# Fitting an antibody to a mixed-charge site on a viral protein

A surface that mixes acids, bases and nonpolar patches poses an awkward chemical problem. Burying a charged group strips away its water, so a binder must supply polar partners while also fitting the greasy parts in between. Here the surface belonged to a putative methyltransferase from a viral metagenome, and the binder was an antibody Fv. All structures and binding outcomes below were predicted by computer, and none came from an assay.

Target sequence: MKVDIKKIEDFVLLAMQEQSTGDAWLDARFMDDMGIIGHTNPYYRMFWLIAKEFKPKFSVELGTYRAVAAGHLAVGSPEGVVYTIDIHNDAADKVHQRAAIAMDEHYPNLSYLNGWTWDDHIVKRVADRAAVTPIDLLFIDAWHWYEHAIREWHLYSSMLADEALVICDDISDNPTSTVEMARFWSEVSSGYENFRTTGLHSWIPMGFFRFVR

Starting antibody: VH: DVQLQESGPSLVKPSQTLSLTCSVTGDSVTSGGWSWIRKFPGNRLEYMGYVGYSEDNNYNPSLKSRISITRDTSKNQYYLDLNSVTTEDTATYYCANGLFRYWGQGTLVTVSA VL: DIVLTQSPATLSVTPGNSVSLSCRASQSIAEGLHWYQQKSHESPRLLIKFADNLRSGIPSRFSGSGSGTDFTLSINSVETEDFGMYFCQQSLDPPYTFGGGTKLEIK

Here is the predicted structure of the unmutated complex.
């Protein structure tokens, strides 16, 4: 997979304009999720645009929530496979887990793995596939603390292809949740071609970097 | 609900081009990849190829010299053209979306003099 | 191309007995193996994805196992509606390939 960070910058603006993926089932889940999270920007469309352009063979999302981002990756890359991983371990999470299960049920190339991203059986399932088809796209969106993000990076970065796209959520210095993600971002993106949405309009604070081994 | 329906000739002569149409309802033909698969008389299935978002194609190498998969967004259809057919191309032809979630009913095409 | 070899080609079984169908890949495909059923005059139907993920609406007598190169579809207590063709398919790398199929028939 060839990663072009300049095209990703263009996709930020195009995502604000994309009203439909053409997949009515996914579009309905996108609208439901936008209503739940209270955001008005369609950042999930970015994952669809990225998947269409770069055609990742293996995408891994750490932090499923309702699997709307994973669904966009799956629809955008129909010849690729998407793994999405989340613990979903309490009553408040069960509504979100049901949405993720429905997404898995609907898209044959999507696999929802219920567990901690560092559970041995989860890591093994991902590593077994990565040994044959390395991770082309890694989206880090699970627990927004430095200790957890850096642990996930150490576990999963060895599974990346020689050229891959790494996406990190919540990288702003927001004192309620994200000061640690800004530290994490600055460490892992250092020396790589990268792009951040911070400072753009009302866009969600995300970072994108071109990993090269 | 997404539905796919194959249409085209049931009989084609050797050396001619086999042309099939898949009509799609319930989704836009621009919303992903769209595939052709065939089943031979021995029940063997063969993935023939697909057409992607940007008219990009991914064809089975064994067919690459003779196959073309295209689409028409105004009609919400996509097409299979298989050139220079022989009796070995006799099969039931299926259209399916790139995720293989939705399949057509299949259409039998016989290649015979 | 990744070659999938299914065995046996034909499996004759009396309803109520259990069977196992084999699919072997020419190289490791990790868990990227999917199972389809095709009954006469019907389109293929996805039974199991990613080796062991049984799809909604598929009876629990069906199960899948394996990873790497060796995969098994198991049917416990075969019922008369289970007779037909069974195909494995790999989704590791395009072009995707199907196995040659196993015909499950009444003994």
């Amino acid at each position: 997979m060839k990663v072009d960070i300049k095209k990703i910058e263009d996709f930020v603006l195009l995502a604000m304009q994309e009203q439909s993926t053409g997949d009515a089932w996914l579009d309905a889940r996108f609208m439901d999720d936008m209503g739940i999270i209270g955001h008005t920007n369609p950042y999930y469309r970015m994952f669809w645009l990225i998947a269409k352009e770069f055609k990742p063979k293996f995408s891994v999302e750490l932090g499923t929530y309702r699997a709307v981002a994973a669904g966009h990756l799956a629809v955008g890359s129909p010849e690729g496979v998407v793994y999405t991983i989340d613990i979903h371990n309490d009553a408040a999470d069960k509504v979100h887990q049901r949405a993720a299960i429905a997404m898995d049920e609907h898209y044959p190339n999507l696999s929802y793995l219920n567990g901690w991203t560092w559970d041995d059986h989860i890591v093994k399932r991902v590593a077994d596939r990565a040994a044959v088809t390395p991770i082309d796209l890694l989206f880090i969106d699970a627990w927004h603390w430095y200790e957890h993000a850096i642990r996930e990076w150490h576990l999963y970065s060895s599974m990346l292809a020689d050229e891959a796209l790494v996406i990190c959520d919540d990288i702003s210095d927001n004192p309620t949740s994200t000061v640690e993600m800004a530290r994490f971002w600055s460490e892992v993106s250092s020396g790589y071609e990268n792009f951040r949405t911070t400072g753009l309009h009302s866009w969600i604070p995300m970072g994108f970097f071109r990993f090269v081994r | 609900d997404v539905q796919l329906q194959e249409s085209g000739p049931s009989l084609v002569k050797p050396s001619q081009t086999l042309s099939l149409t898949c009509s799609v309802t319930g989704d836009s033909v621009t919303s992903g990849g769209w595939s052709w698969i065939r089943k031979f008389p021995g029940n063997r299935l063969e993935y023939m190829g697909y057409v992607g978002y940007s008219e990009d194609n991914n064809y089975n190498p064994s067919l690459k010299s003779r196959i073309s998969i295209t689409r028409d967004t105004s009609k919400n259809q996509y097409y299979l053209d298989l050139n220079s057919v022989t009796t070995e191309d006799t099969a039931t032809y299926y259209c399916a979306n790139g995720l293989f979630r939705y399949w057509g009913q299949g259409t039998l095409v016989t290649v015979s003099a | 191309d990744i070659v999938l070899t299914q065995s046996p080609a034909t499996l004759s079984v009396t309803p109520g007995n259990s069977v196992s169908l084999s699919c072997r890949a020419s190289q490791s495909i990790a868990e990227g193996l999917h199972w389809y059923q095709q009954k006469s005059h019907e389109s293929p139907r996805l039974l199991i994805k990613f080796a062991d993920n049984l799809r909604s609406g598929i009876p629990s007598r069906f199960s899948g196992s394996g990873s790497g190169t060796d995969f098994t579809l198991s049917i416990n207590s075969v019922e008369t509606e289970d007779f037909g063709m069974y195909f494995c398919q790999q989704s590791l790398d395009p072009p995707y390939t199907f196995g040659g199929g196993t015909k499950l028939e009444i003994k």

H: and L: mark the antibody's heavy and light chains, each numbered sequentially, and residues without a prefix belong to the target. Each variant was built from and compared with the parent sequence, meaning the best design up to that point.

## 1. H:N58R + H:Y102L

H:Asn58, in CDR-H2, hydrogen-bonded to Glu79, while H:Tyr102 only grazed His106. Predicted affinity fell sharply.

The arginine formed a salt bridge with Glu79 but also sat near the positive Lys55. H:Leu102 made no lasting contact, and L:Arg55 lost its bonds to Glu105 and the Asp104 backbone. Repulsion and those losses may have outweighed the new ion pair.

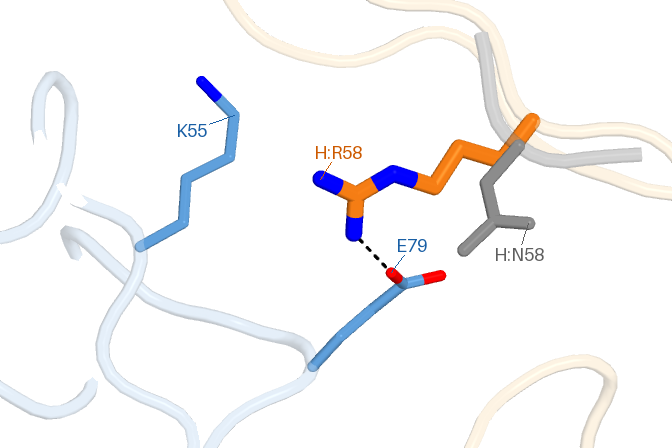
H:N58R beside Lys55 and Glu79, with the old side chain gray, the new one orange and target residues blue. Throughout, dashed lines are the polar contacts of just the one model drawn; the text goes by what most predictions agree on, which may be fewer bonds.

## 2. H:T30S + H:R101Q

H:Thr30 had no regular partner. H:Arg101, in CDR-H3, hydrogen-bonded to His106 and lay against it and Pro108. The calculation rated this variant about level with the parent sequence, which was retained.

The serine also stayed clear of the target, and the glutamine kept only the Pro108 contact. The bonds to His106 were apparently dispensable here.

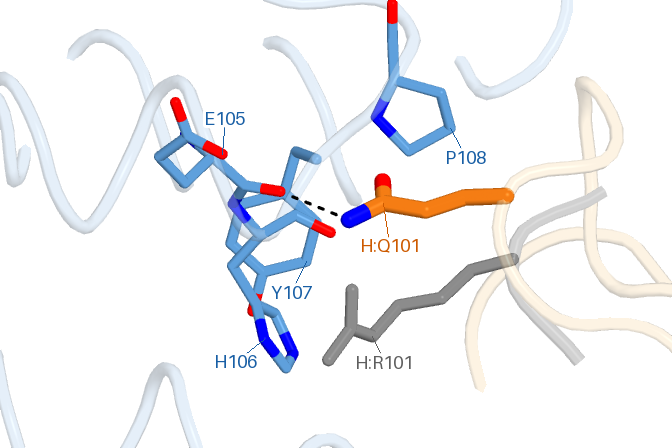
H:R101Q with Glu105, His106, Tyr107 and Pro108.

## 3. L:D52E + L:S56G

In CDR-L2, L:Asp52 formed a salt bridge with Arg125, and L:Ser56 rested on Glu105, bonding to it through its own backbone. The pair was strongly disfavored by the calculation.

No reliable binding arrangement emerged. A longer acid might have misplaced its charge, or glycine might have loosened the loop.

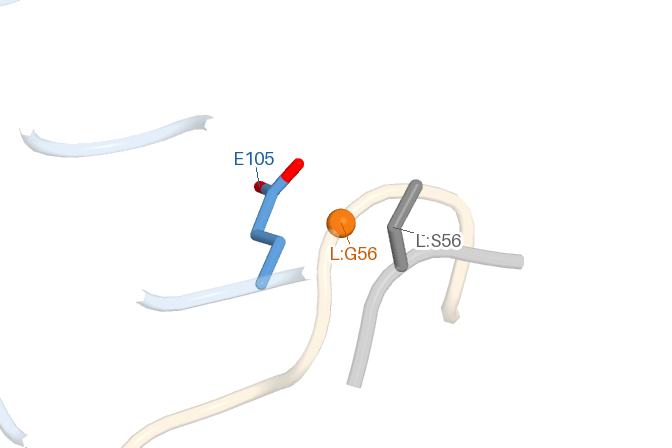
L:S56G next to Glu105.

## 4. H:R101Y

This substitution replaced the arginine that touched His106 and Pro108 with an aromatic residue. The variant badly underperformed in silico.

The model could not place the antibody with confidence. Since glutamine had been tolerated in variant 2, the ring's rigid bulk was a likelier cause than the lost charge.

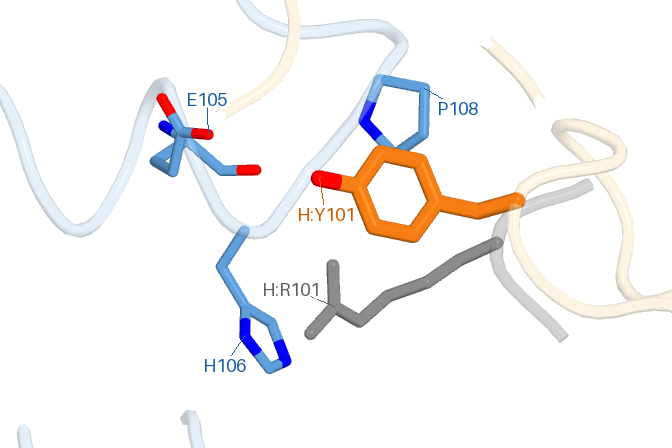
H:R101Y laid onto the parent's pose, with Glu105, His106 and Pro108.

## 5. H:Y53G + L:L92F

H:Tyr53, in CDR-H2, nestled against Trp48, Lys52 and Gly76, hydrogen-bonding to Trp48 and the Val75 backbone. L:Leu92, in CDR-L3, touched Val132. Predicted affinity dropped steeply.

The complex had no dependable geometry. Deleting such a well-connected side chain was a plausible cause, although the larger phenylalanine could also have contributed.

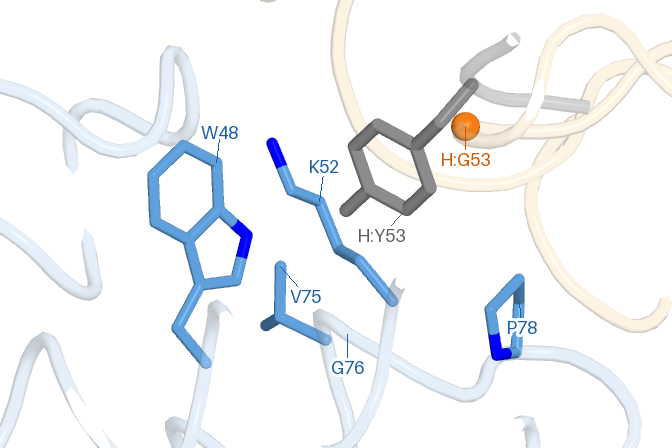
H:Y53G overlaid on the parent's pose, with Trp48, Lys52, Val75, Gly76 and Pro78.

## 6. H:S31G + L:F50L

H:Ser31, in CDR-H1, lay against Gly22. L:Phe50, in CDR-L2, covered Val81, Tyr83, Asn109 and Ser111, and its backbone bonded to Arg125. The calculation heavily disfavored the result.

The antibody's position became uncertain. Leucine is hydrophobic but lacks a broad, flat face, so it may have covered this largely strand-built patch poorly. The glycine's share was unknown.

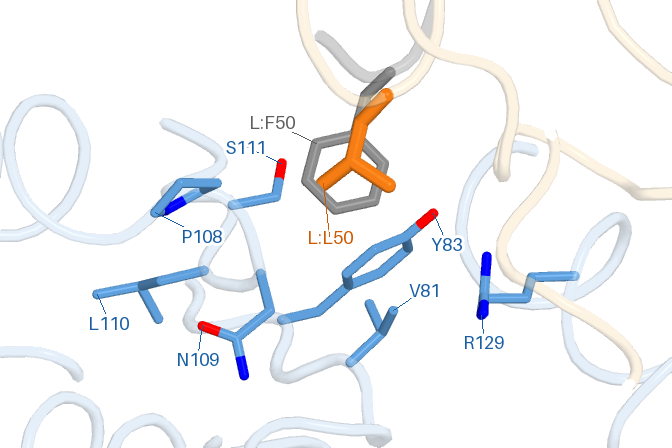
L:F50L laid onto the parent's pose, with Val81, Tyr83, Pro108, Asn109, Leu110, Ser111 and Arg129.

## 7. H:D56N + L:S56R

H:Asp56 formed a salt bridge with Lys55, and L:Ser56 sat against Glu105. In silico, the variant fell far short of the parent sequence.

No convincing complex was found. Asparagine removed the charge that had paired with Lys55, and arginine, though complementary to Glu105 on paper, may have been too large for the serine's place.

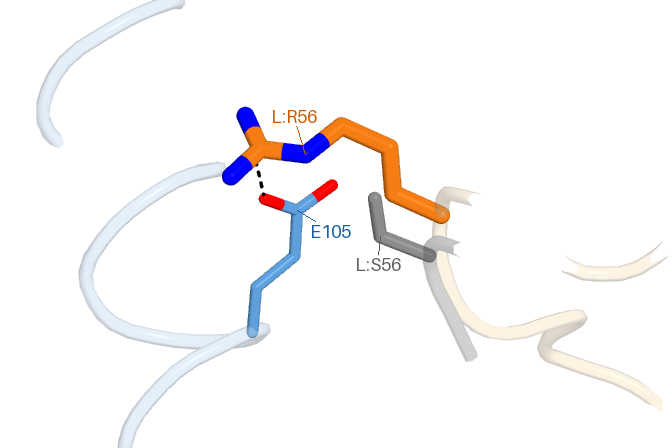
L:S56R beside Glu105.

## 8. H:R101Q + L:G32A

Glutamine again replaced the arginine at His106 and Pro108, this time alongside a change to L:Gly32, which only brushed Arg129. Predicted affinity plunged.

The model settled on no trustworthy arrangement. Because H:R101Q had been tolerated in variant 2, suspicion fell on the alanine. CDR-L1 may have needed glycine's small size or backbone freedom.

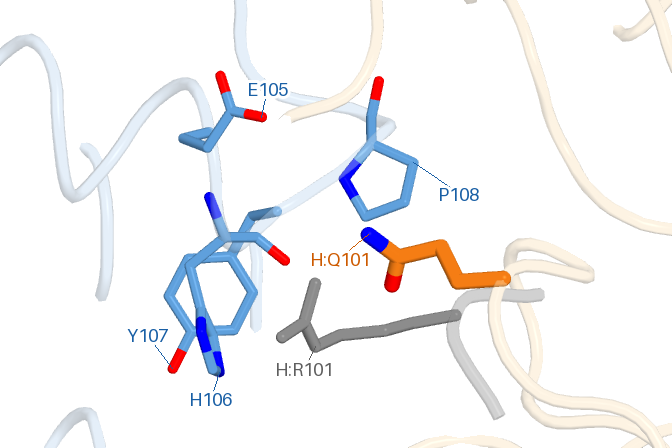
H:R101Q overlaid on the parent's pose, with Glu105, His106, Tyr107 and Pro108.

## 9. H:L99F + L:L92I

H:Leu99, in CDR-H3, rested on Pro78, Tyr107, Pro108 and Asn109, which belong to two target loops. L:Leu92 touched Val132. Predicted affinity rose, and both substitutions entered the parent sequence.

Phenylalanine met the same four residues, while isoleucine reached Arg129 as well as Val132. Aromatic rings pack well against prolines, so a snugger fit was plausible, but either change could have supplied the gain.

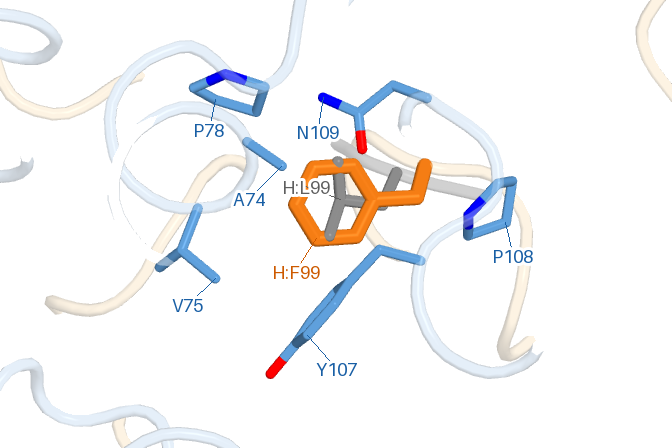
H:L99F among Ala74, Val75, Pro78, Tyr107, Pro108 and Asn109.

## 10. H:Y53V + H:R101I

H:Tyr53 now contacted Trp48, Lys52, Val75, Gly76 and Pro78. H:Arg101 bonded to the backbone of Glu105 and His106 and leaned on Pro108. This variant underperformed by a wide margin in silico.

Its placement on the target was unresolved. Both replacements were shorter and unable to make side-chain hydrogen bonds, so both sites may have suffered.

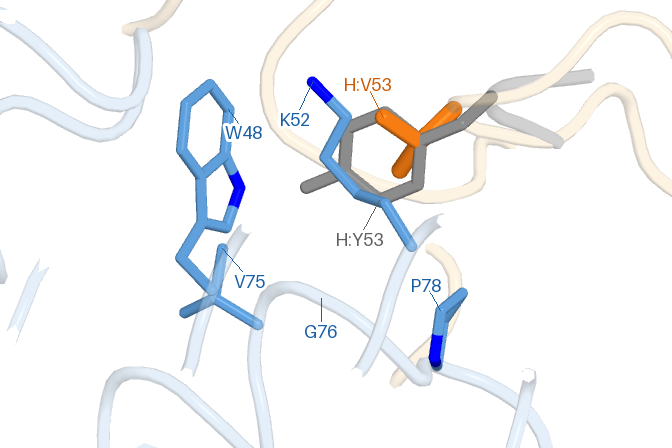
H:Y53V with Trp48, Lys52, Val75, Gly76 and Pro78.

## 11. L:E31D

L:Glu31, in CDR-L1, lay against Arg125 without forming a salt bridge. Shortening it by one methylene was favored by the calculation, and the substitution was carried forward.

Aspartate formed salt bridges with both Arg125 and Arg129, one helical turn apart, and hydrogen-bonded to Tyr83. With the charge unchanged, the gain probably came from placing the carboxylate better.

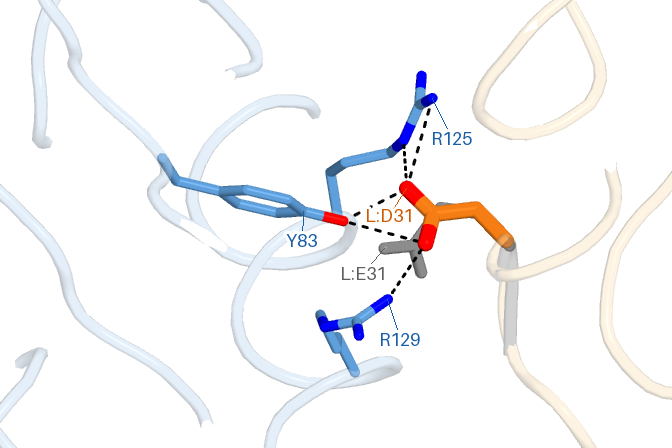
L:E31D with Tyr83, Arg125 and Arg129.

## 12. H:G98S + L:N53K

H:Gly98, in CDR-H3, had no consistent target contact, and L:Asn53, in CDR-L2, hydrogen-bonded to Asp104. The variant outperformed the parent sequence in silico and replaced it.

The serine touched Pro78 and bonded to its backbone. The lysine formed a salt bridge with Asp104 and hydrogen bonds to Ser111 and the Tyr112 backbone. Both gained polar interactions, so either or both may have helped.

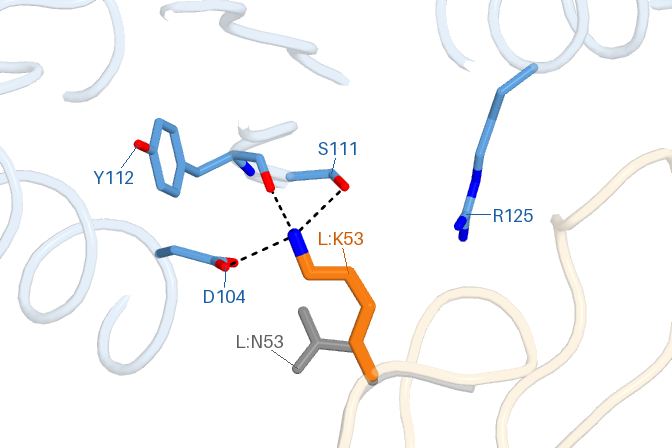
L:N53K with Asp104, Ser111, Tyr112 and Arg125.

## 13. L:S28A + L:K53Y

L:Ser28 skimmed Val132, while L:Lys53 linked Asp104, Ser111 and Tyr112. Predicted affinity fell.

The alanine remained just as peripheral. Tyrosine lay against Asp104 and hydrogen-bonded to Glu105, but the lysine's three polar links were gone, as was the bond from H:Ser98 to Pro78. Losing the lysine's network seemed the likelier cause.

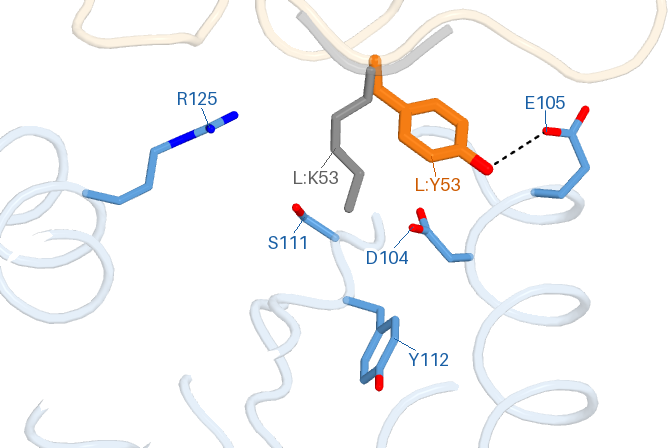
L:K53Y with Asp104, Glu105, Ser111, Tyr112 and Arg125.

## 14. H:S31I

H:Ser31 touched Gly22 and by now also bonded to the Thr21 backbone. Predicted affinity was essentially unchanged, and the parent sequence kept its serine.

Isoleucine preserved the Gly22 contact without the hydrogen bond, suggesting that this bond contributed little or that the larger side chain made up for it.

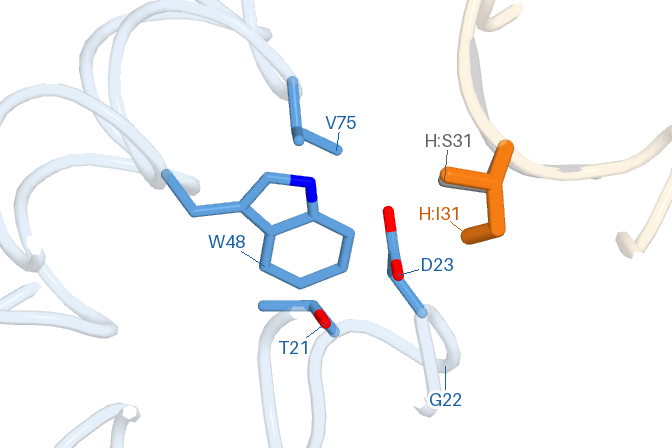
H:S31I with Thr21, Gly22, Asp23, Trp48 and Val75.

## 15. H:F99I + L:D31N

H:Phe99 spanned Pro78, Glu79, Val81, Pro108 and Asn109. L:Asp31 engaged Tyr83, Arg125 and Arg129. The calculation strongly disfavored replacing them.

Isoleucine stayed between the loops, touching Tyr107 but no longer Glu79 or Val81. Asparagine kept the Tyr83 hydrogen bond and lost both salt bridges. The missing charge probably mattered, though its effect could not be separated from the missing ring.

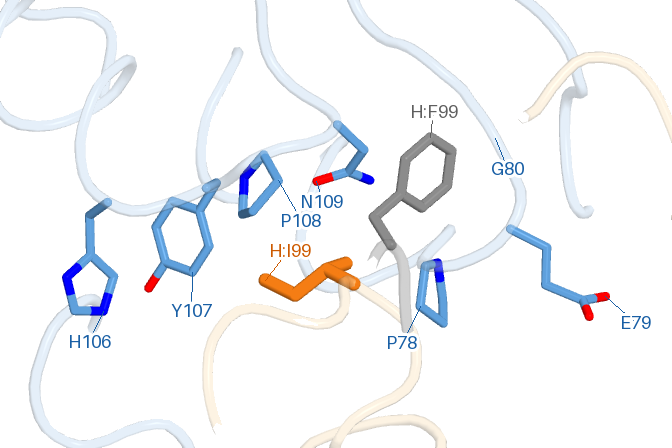
H:F99I with Pro78, Glu79, Gly80, His106, Tyr107, Pro108 and Asn109.

## 16. H:S31H + H:Y53F

H:Ser31 contacted Thr21 and Gly22. H:Tyr53 lay on Lys52, Gly76 and Pro78 and bonded to Trp48 and the Val75 backbone. A large fall in predicted affinity followed.

Histidine touched Gly22 and bonded to its backbone. Phenylalanine kept the ring's packing but lost both hydrogen bonds, and the bond from H:Ser98 to Pro78 also disappeared. Since H:Ser31 had tolerated isoleucine, the missing tyrosine hydroxyl was the stronger suspect, although histidine was never tested alone.

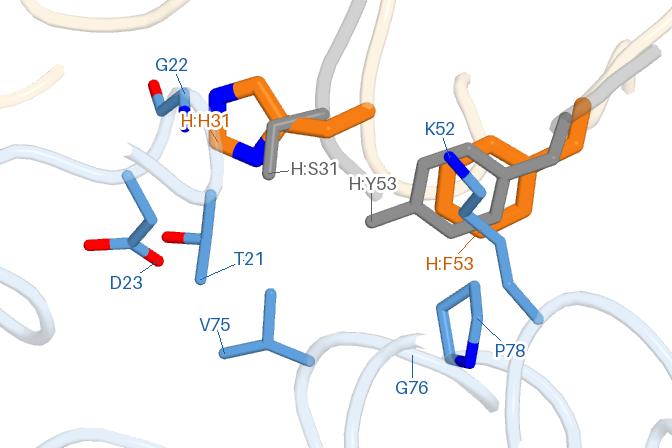
H:Y53F and H:S31H with Thr21, Gly22, Asp23, Lys52, Val75, Gly76 and Pro78.

## What the target wants from a binder

The best design was variant 12, carrying H:G98S + H:L99F + L:E31D + L:N53K + L:L92I. It far outperformed the starting antibody in silico, and its interface was modelled with confidence.

Final antibody: VH: DVQLQESGPSLVKPSQTLSLTCSVTGDSVTSGGWSWIRKFPGNRLEYMGYVGYSEDNNYNPSLKSRISITRDTSKNQYYLDLNSVTTEDTATYYCANSFFRYWGQGTLVTVSA VL: DIVLTQSPATLSVTPGNSVSLSCRASQSIADGLHWYQQKSHESPRLLIKFADKLRSGIPSRFSGSGSGTDFTLSINSVETEDFGMYFCQQSIDPPYTFGGGTKLEIK

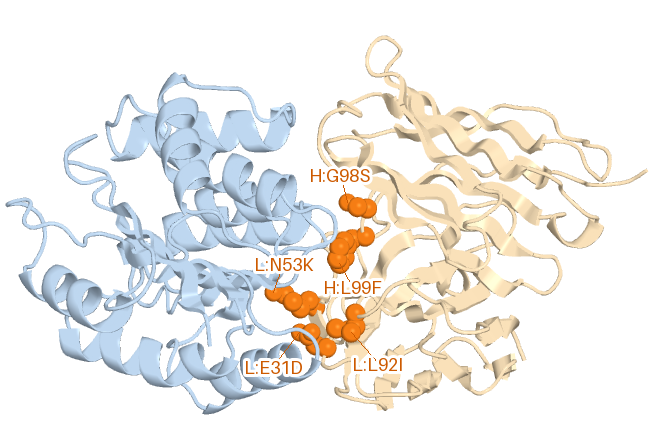
The final complex, with the target pale blue, the antibody pale orange and the side chains changed from the start as orange spheres.

The predictions favored precisely placed charges. The clearest case was the short acid L:Asp31 at Arg125 and Arg129, the only gain traced to a single substitution. L:Asp52 also paired with Arg125, L:Lys49 and L:Lys53 with Asp104, and H:Asp56 with Lys55.

Between those charges, the favored design used aromatic rings: H:Phe99 against Pro78 and Pro108, L:Phe50 over Val81 and Ser111, and H:Tyr53 with its hydroxyl bonded to Trp48 and Val75. The small, polar H:Ser98 met the Pro78 backbone, and the aliphatic L:Ile92 met Val132. Evidence for these preferences came from paired substitutions and was less certain.

The calculations left some freedom for isoleucine at H:31 and, in one pairing, glutamine at H:101. They argued directly against tyrosine at H:101 and, more tentatively, against enlarging L:Gly32, putting arginine near Lys55, replacing the interface rings or neutralizing the paired charges.